Client: What is the target, and what is its site like?

Consultant: It is a bacterial carrier domain-containing protein, and the sequence may be just one domain of it. The site spans helices and neighbouring loops, with both hydrophobic and acidic side chains. Everything I say about binding comes from computed models of the complex and how their interfaces are rated, not from measurement.

Client: Here is the target: MNDLRQKITVQFHETLDATDSKLLVDELKDDTVLLDSGLDSLGFAILVARLEEELEFDPFVEMEDAVYPVTFGDFIAIYERREAQE

And here is the starting nanobody: QVQLVESGGGLVQAGGSLRLSCAASGSFDPAFSSGWYRQAPGKERELVAAIFVGGRIKYADSVKGRFTISRDNAKNTVYLQMNSLKPEDTAVYYCNFRVIFFGSSPIGFYAYWGKGTPVTVSS

Modelled complex:
Amino acid sequence: MNDLRQKITVQFHETLDATDSKLLVDELKDDTVLLDSGLDSLGFAILVARLEEELEFDPFVEMEDAVYPVTFGDFIAIYERREAQE
Amino acid sequence: QVQLVESGGGLVQAGGSLRLSCAASGSFDPAFSSGWYRQAPGKERELVAAIFVGGRIKYADSVKGRFTISRDNAKNTVYLQMNSLKPEDTAVYYCNFRVIFFGSSPIGFYAYWGKGTPVTVSS
């Protein structure tokens, strides 16, 4: 069972709605470039905050170095790696 | 580029209080979280408290009920009120701001760290 990817995807769409933004592609896929997705920097900040509330962890809080996800798949992978570490 | 200036640390007796401040200067996109970590000698750095955009707050179990984090967005400053201090709270405390750089691909998620402010709690 892998609900993490589904939770992230649902929250991405909910955050778009909450910020009065639109998805700029037909479908959010792993190869969707984050810069071209429809969320801006505030949108991503809200997304991360909402995900921390839902998932009860935030991989970015414990990072020592910057991370640069290009795509939606890269973004999900950050969370998947953190979850695997517990 | 962002610079963090911490203040408020020092020596205090057990049961006492301290208030840490961390002011961020410079130009950056909105921070999605800010907070405090601490590192005691011979131990790994641990999260103490974080405050997120939208106002959600997280505390380490060891400080819950004794420490309070707050933020003044107009001053880009995060505070840690530390009450009922114990000798085990002795550590160097580091503030942290996490920001998102947006406007070029790839999007950057970056952390800025303070230099650290020592807190010593004597018995």

I number each chain sequentially, without an antibody numbering scheme. What happens with R98F, I107Y and F109W together in the binder's CDR3?

Consultant: Predicted affinity decreases. Neither the start nor this variant has a reliable placement on the target, so contacts cannot explain why the added aromatic bulk fares poorly. The starting design remains the baseline, meaning the best design so far, on which each variant is built.

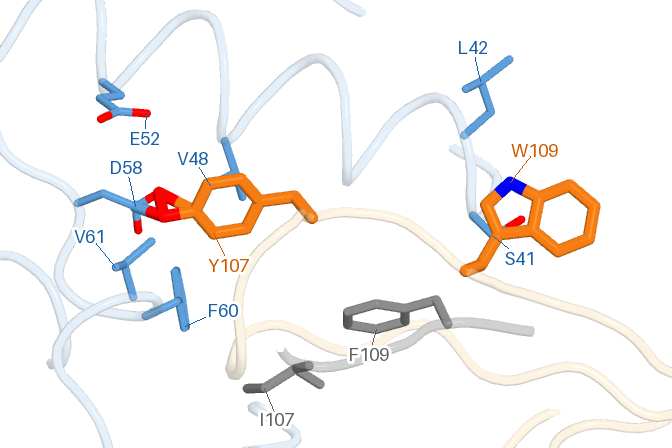
F109W and I107Y near target V48, F60 and V61, with the old binder laid onto the new pose, old side chains gray, new ones orange and target residues blue. In every panel, a dashed line is a polar contact in that particular model; some don't hold up in repeat predictions, and the text doesn't count them.

Client: What about F109K alone?

Consultant: It is expected to hurt. A flexible, charged chain replaces an aromatic ring in CDR3, but the pose is still too uncertain to say what either touches. The baseline keeps F109.

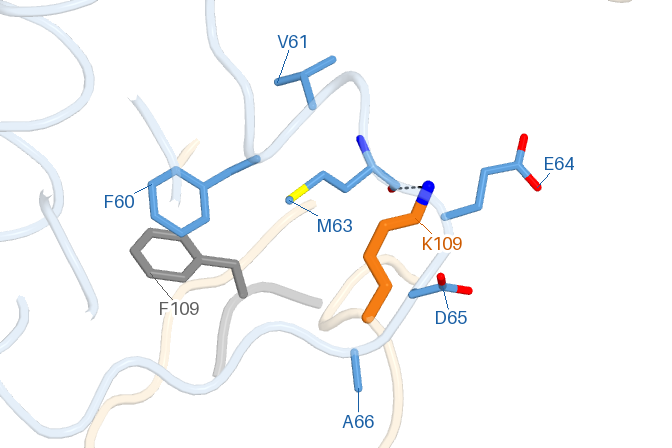
F109K near target F60, V61 and D65, with the old binder laid onto the new pose.

Client: And I107P, in the same loop?

Consultant: The predicted effect is negative, so I107 stays. Proline restricts the backbone and removes an amide hydrogen, though without a trustworthy pose I cannot tie the result to either.

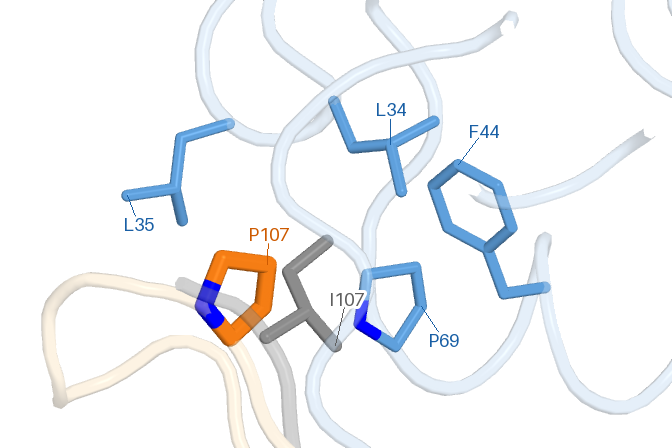
I107P with target L34, L35, F44 and P69.

Client: How does the CDR3 combination of F102Y, G108W and A111G fare?

Consultant: The modelled interface deteriorates, and the baseline stands. The mutations add a hydroxyl, put a large ring on a flexible position and remove a methyl group. The placement remains unsettled, and no single mutation can be blamed.

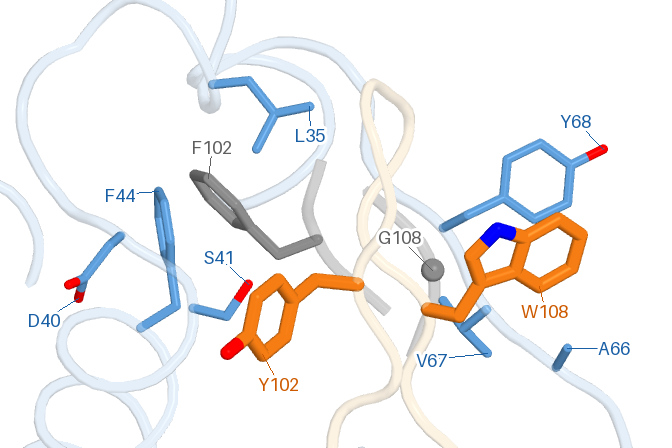
F102Y and G108W with target D40, F44, V67 and Y68.

Client: What of D29T in CDR1, with F102L and S105G in CDR3?

Consultant: The set is predicted to be tolerated, coming out about level, and is not carried forward. With no dependable pose before or after, this says little about what these positions need.

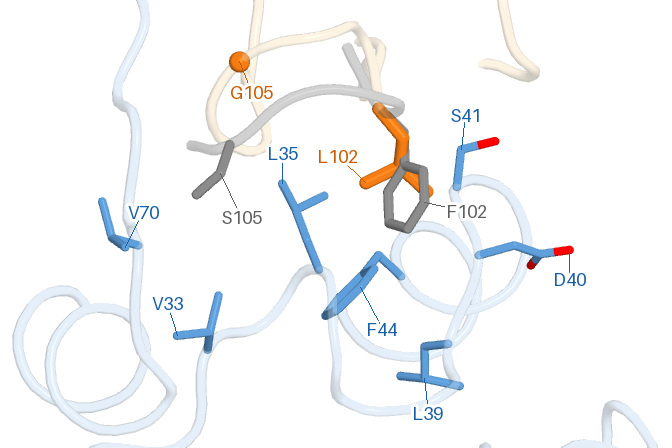
F102L and S105G with target L35, D40, F44 and V70.

Client: What does P30A do in CDR1?

Consultant: Predicted affinity increases, and this variant becomes the baseline. There is now a pose worth reading, in which binder A30 lightly touches S41 and A45 on a target helix. Such slight contact hardly explains the gain. Removing proline's ring may instead let CDR1 settle against the helix.

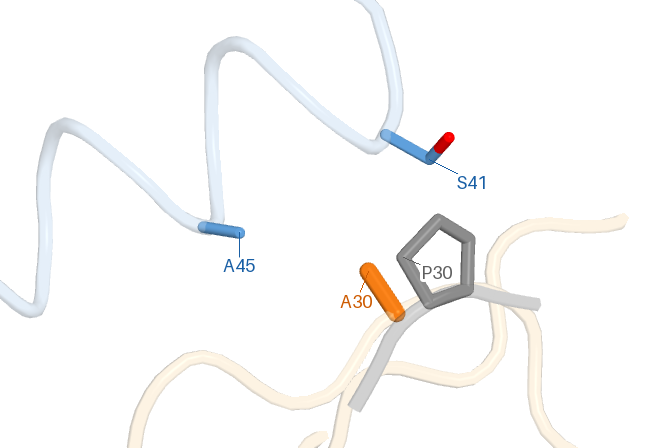
P30A with target S41 and A45.

Client: How about R98A, S105R and P106G together in CDR3?

Consultant: The modelled interface improves greatly, and the new baseline includes all three. Binder R98 lies against target D58 and forms a salt bridge with it, whereas A98 only grazes target V61. Binder S105 just brushes target L35, while R105 rests against target Y68. Binder P106 contacts target Y68 and V70, but G106 merely skims L35. In CDR2, binder R56 also gains a hydrogen bond to the backbone of target A49.

Arginine's long chain and flat charged end suit an aromatic neighbour, and glycine may let the loop rearrange so that R105 takes over at Y68. The credit belongs to the set, which shows that a salt bridge can be given up in a variant that fares better overall.

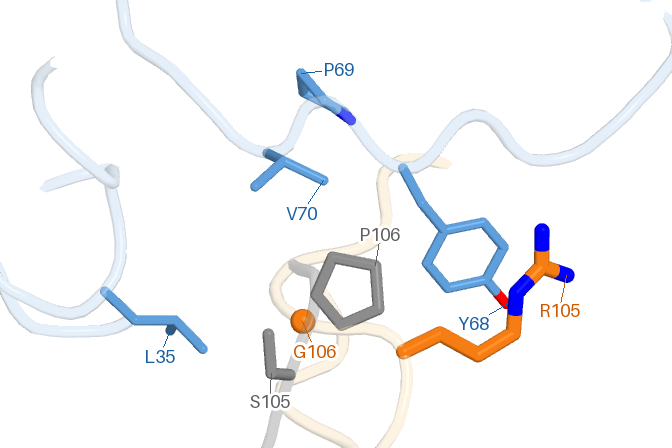
P106G and S105R with target L35, Y68, P69 and V70.

Client: What is the effect of A111T, further along CDR3?

Consultant: It is predicted to be severely damaging. Binder A111 sits against target V61, and with threonine the model no longer places the binder reliably. A branched, partly polar side chain may fit badly where a methyl group meets a hydrophobic surface. The baseline retains A111.

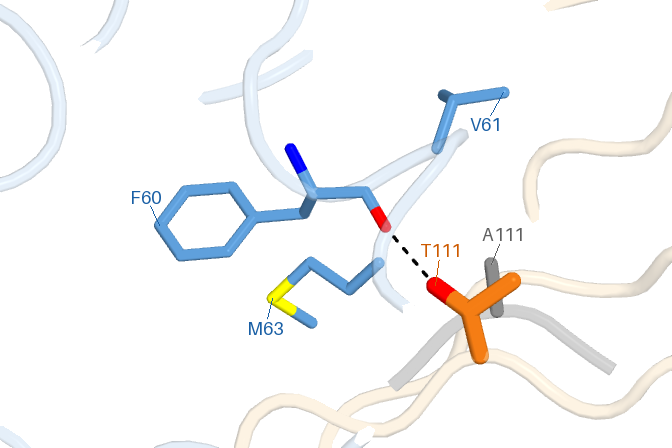
A111T with target F60, V61 and M63.

Client: And F32L in CDR1?

Consultant: Predicted affinity decreases sharply, so F32 stays. The binder's phenylalanine contacts target A45, V48 and F60. Leucine keeps A45 and V48 and picks up A49, but loses F60. Binder F109 also trades packing against target V48 for V67. I infer that hydrophobicity alone is insufficient here: the ring reaches F60 and may help hold the neighbouring CDR3 in position.

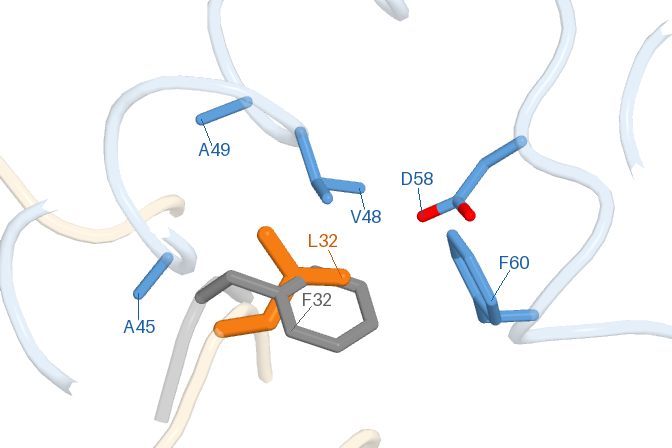
F32L with target A45, V48, A49 and F60.

Client: What about V53I and R56K in CDR2, plus G108K in CDR3?

Consultant: Their predicted effect is strongly negative, and the baseline is unchanged. Binder I53 keeps valine's contacts with target A45 and I46 and adds L42. Binder K108 lies against target A66 and Y68, where glycine only brushes V67 and Y68. However, binder R56 forms salt bridges with target E52 and E53 as well as its hydrogen bond to the A49 backbone, while K56 retains only packing against E53.

Lysine keeps the charge but lacks arginine's broad array of hydrogen-bond donors. That loss is a plausible cause, though these mutations are not tested separately.

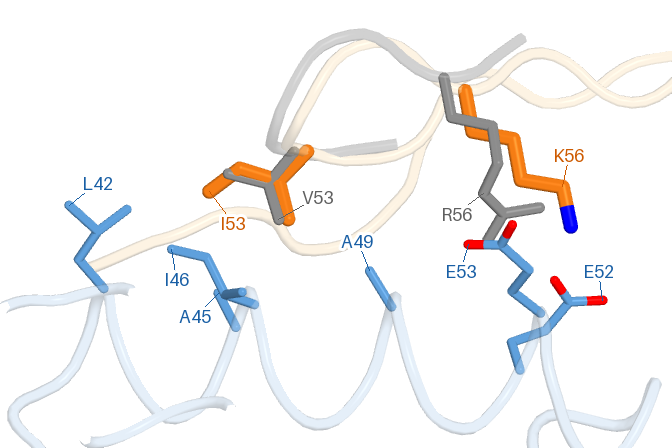
V53I and R56K with target L42, I46, A49, E52 and E53.

Client: How does Y110G in CDR3 turn out?

Consultant: It is predicted to be advantageous and joins the baseline. Binder Y110 presses against target D65 and A66, while glycine makes only glancing contact with A66. Since contact is lost, the gain presumably comes from elsewhere, perhaps less crowding against this target loop or more backbone freedom beside binder F109.

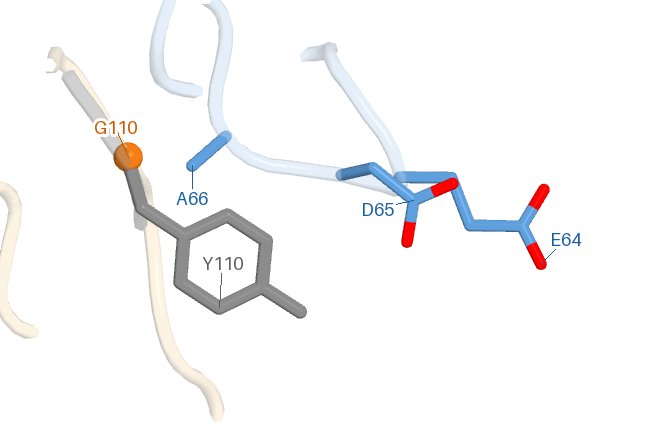
Y110G with target E64, D65 and A66.

Client: What does F109W do by itself on this baseline?

Consultant: The modelled interface deteriorates, and F109 is retained. Either ring nestles among target F44, V48, F60, P69 and F75, and both residues form a backbone-to-backbone hydrogen bond with target V67. The difference lies elsewhere, as binder F102 loses its contact with target D40. The larger ring may nudge the loop out of place without gaining new partners. Together with the earlier lysine result, this suggests a hydrophobic pocket that phenylalanine already fills well.

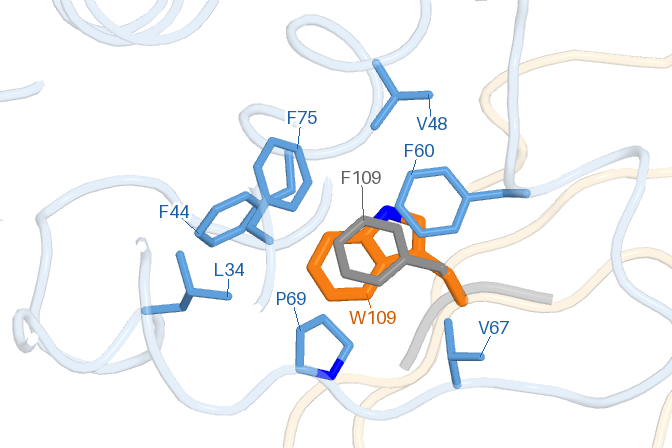
F109W with target F44, V48, F60, V67, P69 and F75.

Client: And I107V?

Consultant: That is expected to help, and it enters the baseline. Binder V107 contacts target L34, L35 and F44 just as isoleucine does. Meanwhile, binder A30 now sits firmly against target S41, and binder F101 against target Y68. Trimming one carbon may let the binder seat more closely. Smaller size is probably not the whole story, since proline fares worse on the starting design, and valine preserves both the branching and an ordinary backbone.

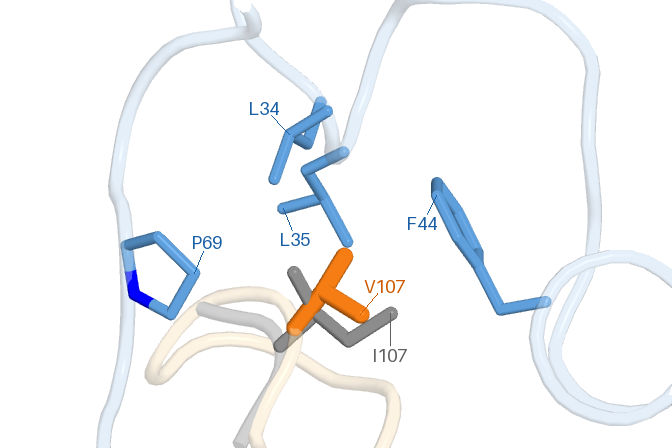
I107V with target L34, L35, F44 and P69.

Client: What happens with G110L?

Consultant: Predicted affinity falls steeply, so the baseline keeps G110. The binder's glycine scarcely meets target A66, and with leucine there is no reliable pose to inspect. Both tyrosine and leucine fare worse than glycine, which suggests that this position benefits from flexibility or from having no side chain.

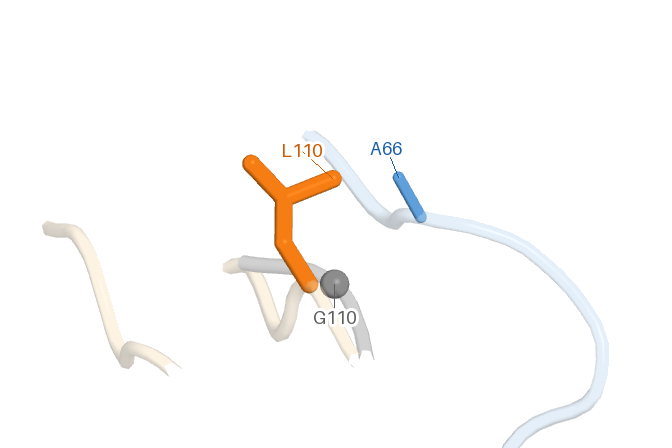
G110L near target A66, with the variant laid onto the earlier design's pose.

Client: What about K58E in the binder's CDR2?

Consultant: It is expected to hurt badly and is not adopted. Binder K58 forms a salt bridge with target E52, and after the charge reversal the placement becomes uncertain. Glutamate would remove that attraction and put a negative charge beside an acidic patch, so repulsion is a likely explanation.

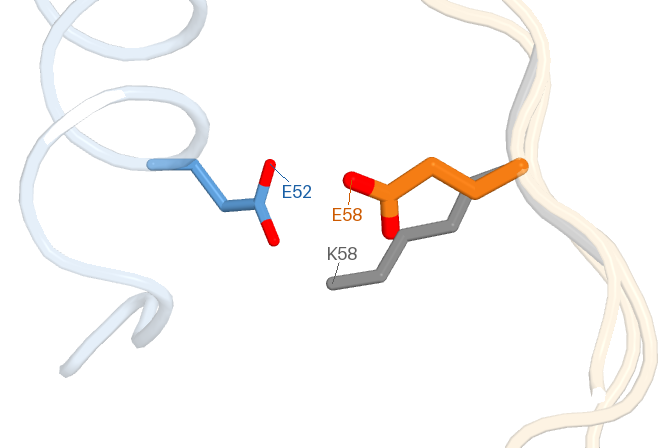
K58E near target E52, with the variant laid onto the earlier design's pose.

Client: And D29R in CDR1?

Consultant: The predicted effect is heavily negative, so D29 stays. The binder's aspartate only grazes target S41. Arginine makes fuller contact there, but binder R56 loses its hydrogen bond to the target A49 backbone. The longer side chain may shift how the binder sits on the helix, although the contacts do not establish that.

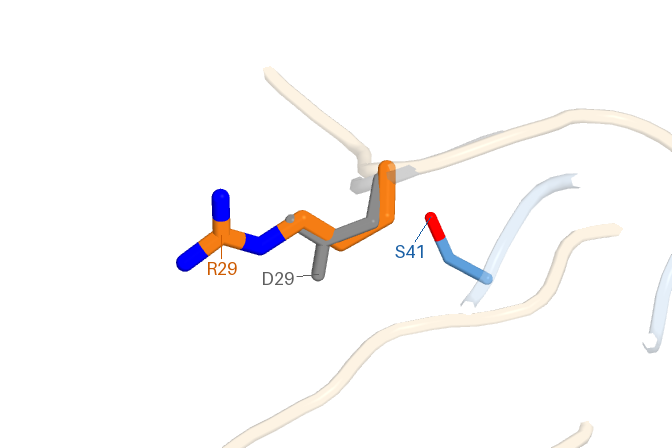
D29R with target S41.

Client: Which design comes out best overall?

Consultant: The one carrying P30A, R98A, S105R, P106G, I107V and Y110G. Its predicted binding is far better than that of the start, and its modelled interface is confident.

Its sequence is: QVQLVESGGGLVQAGGSLRLSCAASGSFDAAFSSGWYRQAPGKERELVAAIFVGGRIKYADSVKGRFTISRDNAKNTVYLQMNSLKPEDTAVYYCNFAVIFFGSRGVGFGAYWGKGTPVTVSS

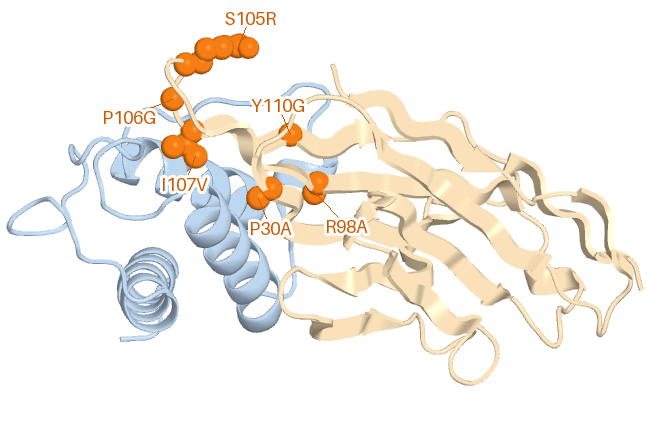
The whole final complex, with the target pale blue, the binder pale orange and side chains that differ from the start as orange spheres.

Client: So what does this target want from a binder?

Consultant: The predictions favor a closely fitted hydrophobic centre. Binder F109 occupies the pocket around target F44, V48 and F60 and bonds to the V67 backbone, while binder F32 spans target A45, V48 and F60. Phenylalanine is preferred at both over the replacements tried, and a compact valine suits binder position 107 against target L34, L35 and F44.

Around that centre, binder I100 and F102 cover target S41 and F44, and binder F52 and V53 lie along the helix near A49 and I46. Binder F101 and R105 meet target Y68, and framework W113 joins A111 against target V61. Most of these supporting residues are never varied alone, so their individual importance is less certain.

At the target's acidic E52 and E53, the models favor positive partners, with lysine at binder position 58 and probably arginine at 56. They also favor small residues at binder positions 30, 110 and 111, namely alanine, glycine and alanine. They disfavor a negative charge facing E52, arginine at binder position 29, and extra bulk at 109 through 111. Added contact is no guarantee of better predicted binding, especially when existing polar bonds are lost along the way.